# Nanobody replacements against a Rhizoctonia solani DRBM domain-containing protein

Target, a DRBM domain-containing protein from Rhizoctonia solani (possibly one domain of it): MSSTNTTTYRLNPGGDPDDRFDWSEAFETWQQRRRVHVNWTFNPVPASNNWSATVVLAGRTITGEGATKKKAKNNAVMNIERASILS

Starting nanobody: QVQLVQSGGGLVQAGGSLRLSCAASVRTFSSYNMGWYRQAPGKQRELVADIFTNNGKIYADSGKGRFTISRDNAKNTVYLQMNRLKPEDTAVYYCHAVLRANPSDKAWGQGTQVTVSS

Backbone model:
């Protein structure tokens, strides 16, 4: 079973700039199409004004950090894309 | 050209700890996504952990709760702290670097053996 049916799904196939692309919306769309539900956890990052967003997906724990929960979540979704783990 | 030099590793009894280090030979270390992979004999190389330039992290489930990736941009070094080691963690561990802005600029470290005896 090689790669013929394991093509990586891209959230941002058009290559839109990271700060102009709605990462959360793209990830929600992928979840709906795959009938996947994920749970987000948000925690303050100690000794900083940042939030950490965490999700478990595809046998991985993925985090992102940002000054707001929204930014932290968007950064985590960008890290999912960079890791090429969606199918 | 990024060169990665790994240190740490060796033989340890189950339940023990090791810290792997990987030093990079670049001025722009803070612009690299860094990671650790491992390969056991007869198995495919697998992700252990990634740390991104924005300090986001990815951990594989195999080391969940036991392994911690960190970076020190002032020392151009990425670390993997491995606690409560199991014989299943025995593998050659590889450091990996990828320039965020240009993924063609990437490198692997030389590998370090980690052996966990029961």
């Amino acid at each position: 079973m090689s790669s013929t049916n394991t093509t990586t799904y891209r959230l941002n196939p058009g290559g839109d700039p990271d700060d102009r692309f709605d990462w959360s919306e793209a990830f929600e769309t992928w979840q709906q199409r795959r009938r996947v539900h994920v749970n987000w956890t948000f925690n303050p990052v100690p000794a900083s004004n940042n939030w950490s967003a965490t999700v478990v997906l595809a046998g991985r724990t993925i985090t992102g950090e940002g000054a707001t929960k929204k930014k932290a979540k968007n950064n985590a979704v960008m890290n999912i894309e960079r890791a090429s783990i969606l199918s | 050209q990024v060169q990665l030099v790994q240190s740490g590793g060796g033989l340890v009894q189950a339940g023990g700890s090791l810290r792997l280090s990987c030093a990079a030979s670049v001025r722009t270390f803070s612009s690299y996504n860094m990671g650790w992979y491992r390969q056991a004999p007869g198995k495919q190389r697998e992700l252990v952990a990634d740390i991104f330039t924005n300090n986001g992290k990815i951990y594989a489930d195999s080391g969940k709760g036991r392994f911690t990736i960190s970076r020190d941009n002032a020392k151009n070094t990425v670390y993997l702290q491995m606690n409560r080691l199991k014989p299943e963690d025995t593998a050659v561990y590889y450091c990996h670097a990828v320039l965020r802005a240009n993924p063609s600029d990437k490198a692997w470290g030389q590998g370090t053996q980690v052996t966990v005896s029961s």

The site spans a target strand, R60 to E65, the loop residue G59 before it, and a helical face bearing N75, M78, N79, R82 and A83. Nanobody K57, Y59 and D61 form backbone hydrogen bonds with target T63, T61 and G59, respectively. Nanobody L47 and I58 lie against the strand, N55 meets target E65, and F52 rests on the helix.

Numbering runs sequentially along each chain and follows no antibody scheme. Every structure and binding effect here is computed, and none has been measured. Each variant carries replacements in the nanobody and is compared with the working design, the best so far.

## R100Y

R100Y ranks better and becomes the working design. In CDR3, the arginine puts a positive charge near target R82. Tyrosine instead lies against R82, hydrogen-bonds to it through the backbone, and forms another hydrogen bond with target D18. Relief of charge repulsion probably helps, along with the new contacts.

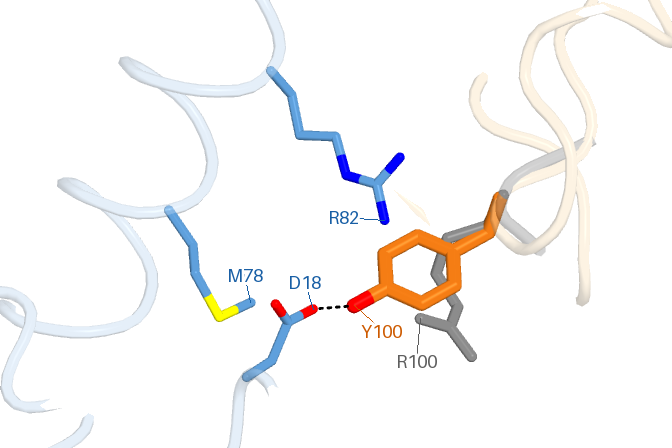
R100Y with target D18, M78 and R82; in close-ups the old side chain is gray, the new one orange and the target's residues blue. These views use one predicted model apiece and draw its polar contacts as dashes; the description keeps to bonds found in a majority of the models.

## N55G and Y100E

With N55G and Y100E, the ranking is about the same, so the working design stays. Glycine in CDR2 gives up the hydrogen bond to target E65 and only grazes it. E100 forms a salt bridge with target R82, but trades the hydrogen bond to target D18 for a nearby like charge. Gains and losses may cancel.

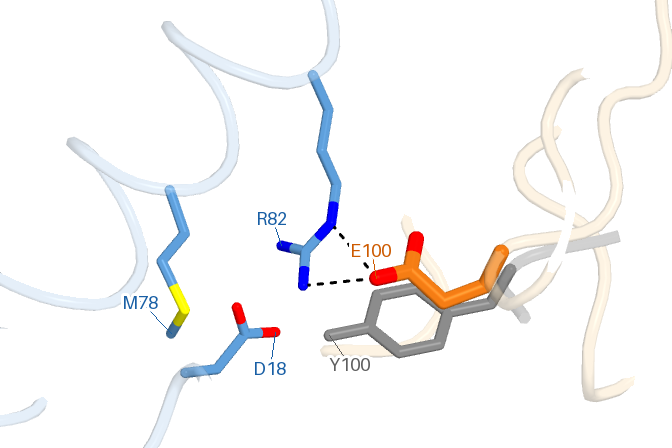
Y100E with target D18, M78 and R82.

## K57A

K57A ranks worse and is dropped. Alanine keeps this CDR2 position's backbone hydrogen bonds to target T63. Elsewhere, nanobody I58 gains contact with target A83, and Y100 changes how it bonds to target R82. These contacts do not explain the decline, though alanine's low preference for strand conformations could contribute.

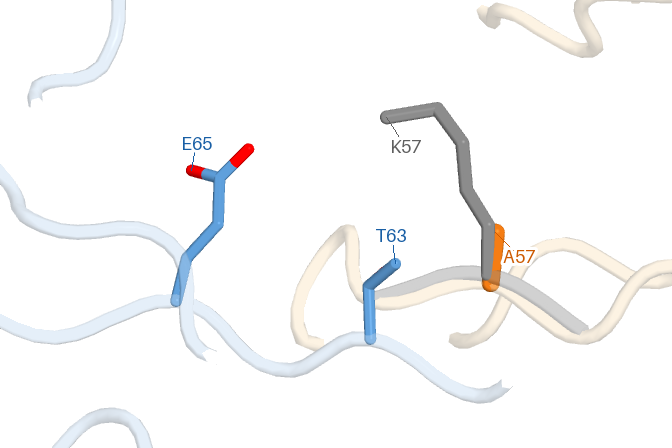
K57A with target T63 and E65.

## N55H and Y100I

The variant with N55H and Y100I ranks far worse and is set aside. Histidine only brushes target T63 and E65, losing the asparagine's hydrogen bond. Isoleucine has no lasting hold on the target, whereas tyrosine engages D18 and R82. Both positions lose contacts, so the cost cannot be assigned to either alone.

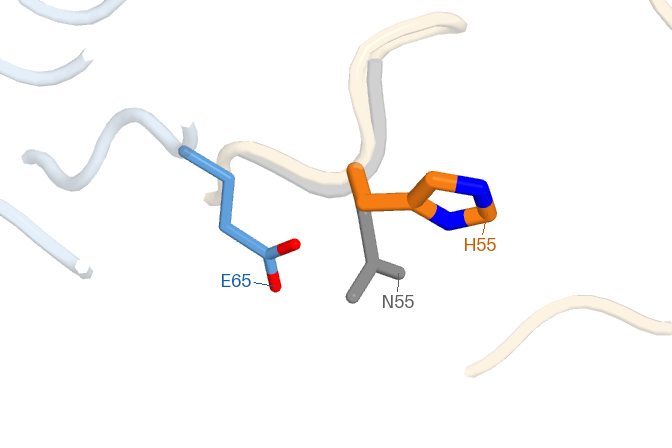
N55H with target E65.

## I58E

I58E ranks worse, and isoleucine stays. Glutamate still lies against target R60 and I62 and adds a salt bridge to R60. Nanobody K57 also gains a salt bridge with target E65, and nanobody K64 a hydrogen bond to target T61. A plausible reading is that stripping water from a carboxylate beside the nonpolar I62 costs more than these bonds return.

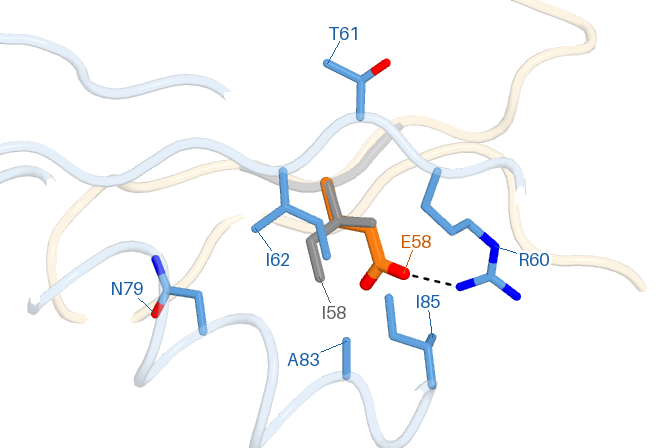
I58E with target R60, I62 and neighboring residues.

## I58F and P103E

Together, I58F and P103E rank far worse and are discarded. In the working design, I58 fits against target R60 and I62, while P103 in CDR3 only skims target R82. The variant has no reliable placement on the target, so its contacts cannot be read. A ring may crowd position 58, but the glutamate could also be responsible.

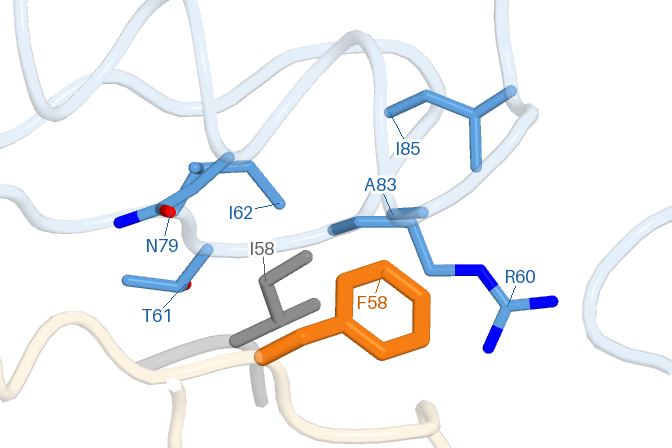
I58F with target R60, I62 and neighboring residues.

## N33D and L99N

N33D with L99N ranks better, and both enter the working design. N33 in CDR1 has no consistent target contact, whereas aspartate forms a salt bridge with target R82. Nanobody T53 gains a hydrogen bond to the same arginine as Y100 loses its backbone bond to it. Position 99 makes no stable contact before or after. The salt bridge is the likelier explanation, though neither replacement is tested alone.

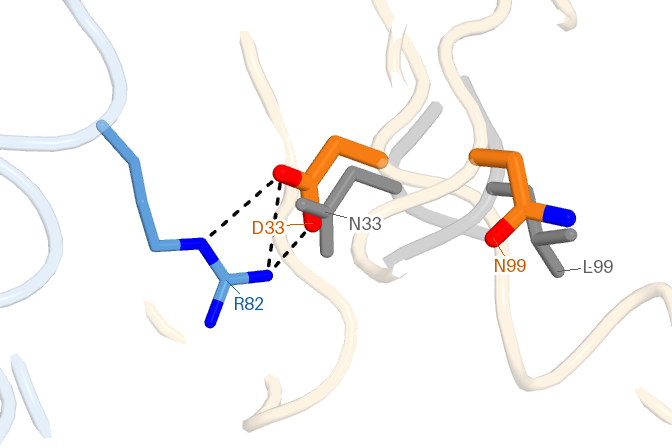
N33D and L99N with target R82.

## G56A

G56A ranks far worse, so glycine is kept. This CDR2 residue makes only glancing contact with target T63, G64 and N79, yet adding a methyl group leaves the binding mode uncertain. There may be no room between strand and helix, or the nanobody loop may need backbone angles that glycine adopts most easily.

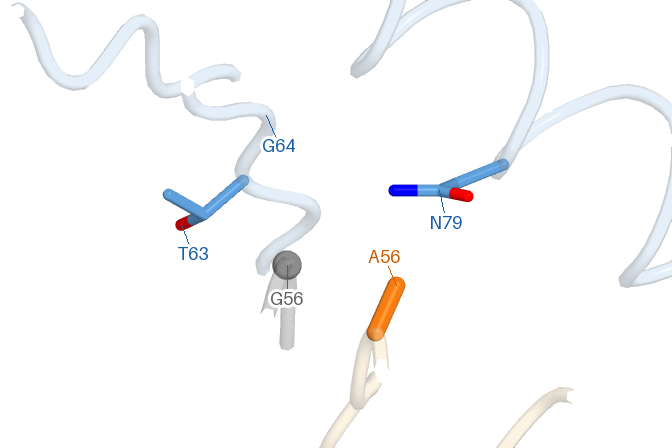
G56A with target T63, G64 and N79.

## D33Y and F52L

Combining D33Y and F52L gives a variant that ranks far worse and is not kept. Tyrosine removes the charge that pairs with target R82, and leucine removes the flat ring lying over target N79 and R82. No dependable complex is predicted. Either change could weaken the modelled hold on the helix.

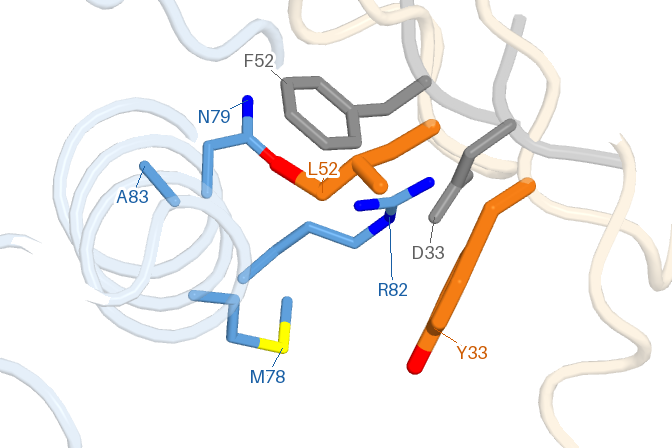
F52L and D33Y with target M78, N79, R82 and A83.

## I58W

On its own, I58W ranks far worse and is rejected. The isoleucine's contact with target R60 and I62 gives way to a complex too uncertain to interpret. This variant isolates position 58 and suggests that the space cannot take a large, rigid ring, even a hydrophobic one.

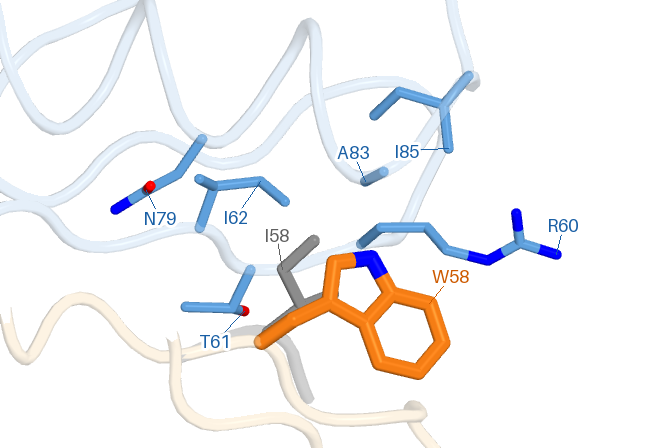
I58W with target R60, I62 and neighboring residues.

## F52S and I58H

The pair F52S and I58H ranks far worse, leaving the working design unchanged. Serine strips away the aromatic surface covering target N79 and R82, and histidine brings a polar ring to the position facing target R60 and I62. The nanobody finds no well-defined position, and either replacement might account for that.

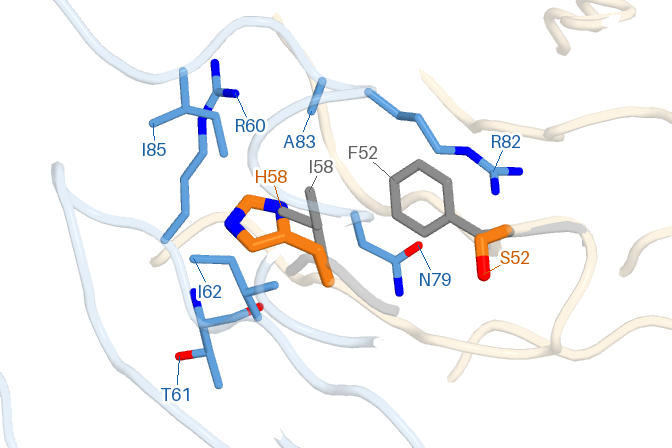
I58H and F52S, laid onto the earlier design's pose, with target R60, I62, N79 and R82.

## N55G and K57T

N55G plus K57T ranks about level with the working design and is not adopted. Glycine again loses the hydrogen bond to target E65. Threonine preserves the backbone bonds to target T63 and adds a further hydrogen bond to it. That bond and threonine's preference for strands may offset the loss, or both changes may matter little.

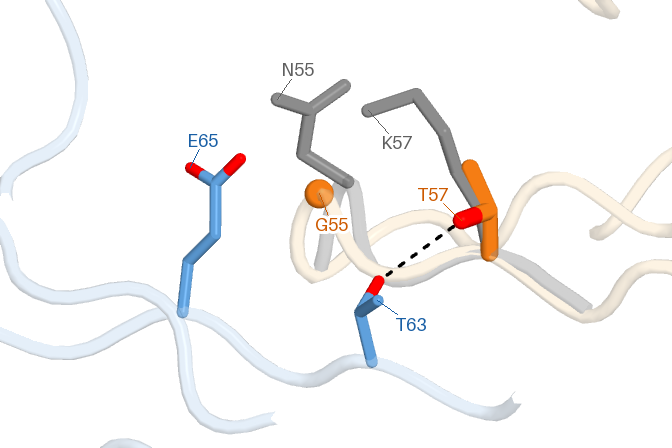
K57T and N55G with target T63 and E65.

## N54V and N55K

With N54V and N55K in CDR2, the design ranks far worse, and both asparagines stay. Valine exchanges a hydrogen bond to target N79 for contact with target M78 and R82. Lysine lies against target E65 but loses the hydrogen bond and forms no salt bridge, despite the opposite charges. Nanobody Y100 also loses its bond to target D18. Surface contact appears to be a poor substitute for these polar interactions.

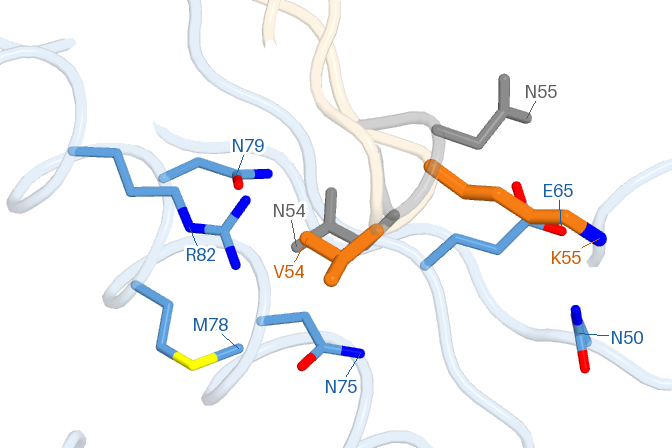
N54V and N55K with target E65, M78, N79 and R82.

## I58L and P103R

I58L with P103R ranks better and becomes the working design. Leucine keeps the contacts with target R60 and I62, with the same size and aliphatic character as isoleucine. Where proline has no persistent contact, R103 hydrogen-bonds to the backbone of target R82, although their positive charges are close. Nanobody L47 loses contact with target R60, and Y100 its bond to target D18. The gain could come from leucine's fit, the new hydrogen bond or both.

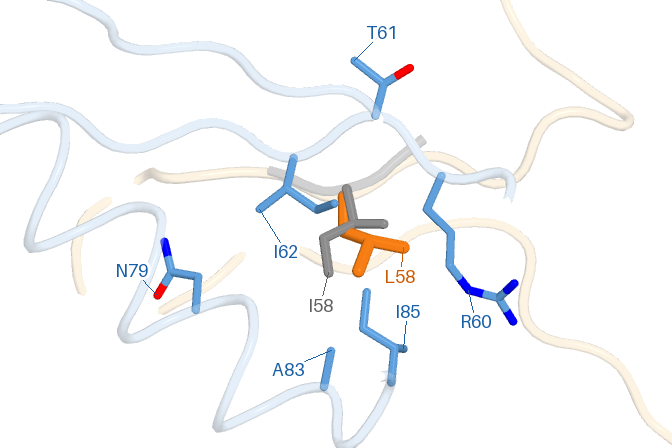
I58L with target R60, I62 and neighboring residues.

## T53G and Y100R

T53G and Y100R together rank worse and are not carried forward. Glycine loses the threonine's hydrogen bond to target R82. Arginine, like tyrosine, lies against R82 but brings back a like charge, while nanobody R103 no longer has its charge close to that residue. The decline agrees with the earlier preference for tyrosine at 100, though the lost hydrogen bond may contribute.

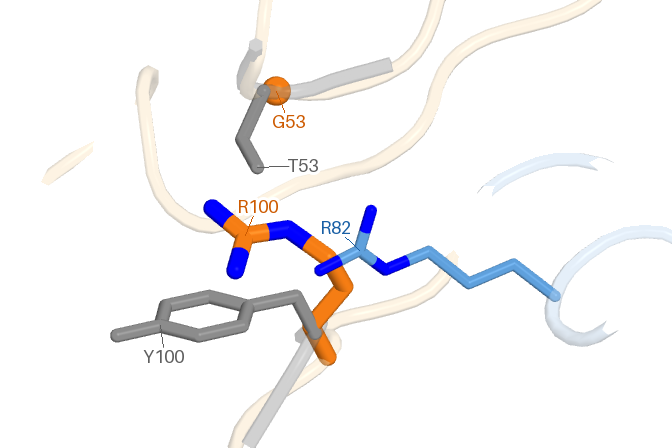
Y100R and T53G with target R82.

## L58W and R103N

The L58W and R103N variant ranks far worse and is abandoned. It replaces the leucine against target R60 and I62 and the arginine bonded to the backbone of target R82, and no trustworthy arrangement emerges. Tryptophan at 58 has the same effect by itself in an earlier variant, so it is the likelier cause, and little can be said about N103.

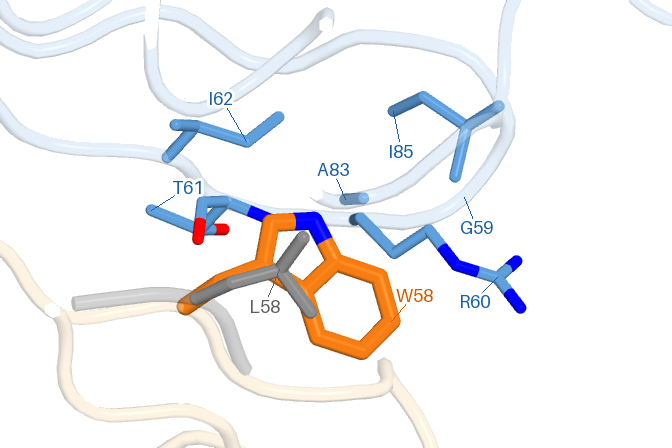
L58W, laid onto the earlier design's pose, with target R60, I62 and neighboring residues.

## The final design

The best design carries N33D, I58L, L99N, R100Y and P103R. It ranks far better than the starting nanobody, and its interface is predicted with confidence.

Final nanobody: QVQLVQSGGGLVQAGGSLRLSCAASVRTFSSYDMGWYRQAPGKQRELVADIFTNNGKLYADSGKGRFTISRDNAKNTVYLQMNRLKPEDTAVYYCHAVNYANRSDKAWGQGTQVTVSS

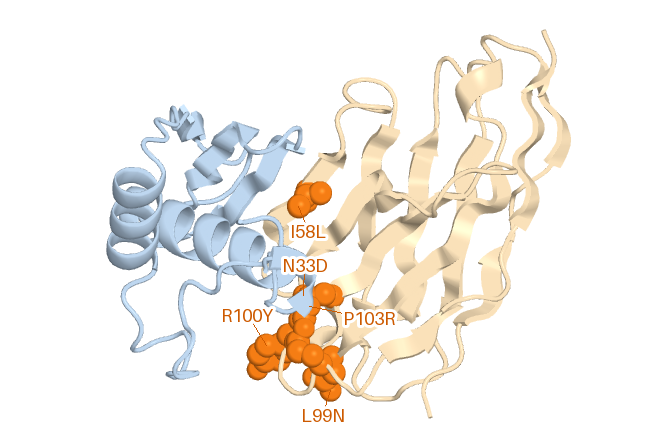
The whole final complex, with the target pale blue, the binder pale orange and side chains that differ from the start as orange spheres.

## What this target wants from a binder

Along the target strand, the predictions favor backbone pairing through binder positions 57, 59 and 61. Lysine at 57 ranks above alanine, and threonine appears tolerated. Position 58 suits a medium aliphatic side chain, leucine or isoleucine, against target R60 and I62. Glutamate there ranks worse despite its salt bridge, and every variant with a ring there ranks far worse. Position 56 is best left as glycine.

On the helix, the modelled interface centers on target R82. The favored design surrounds it with the binder's acidic D33, hydrogen-bonding T53, aromatic F52 and Y100, and R103 reaching to its backbone. Binder N54 and N55 supply hydrogen bonds to target N79 and E65, though glycine at 55 seems tolerated. Most of these positions change only in pairs, so their individual shares are uncertain.

The predictions argue against bulk at 56, rings or an acid at 58, arginine at 100, and losing the ring at 52 or the hydrogen bonds at 54 and 55 together.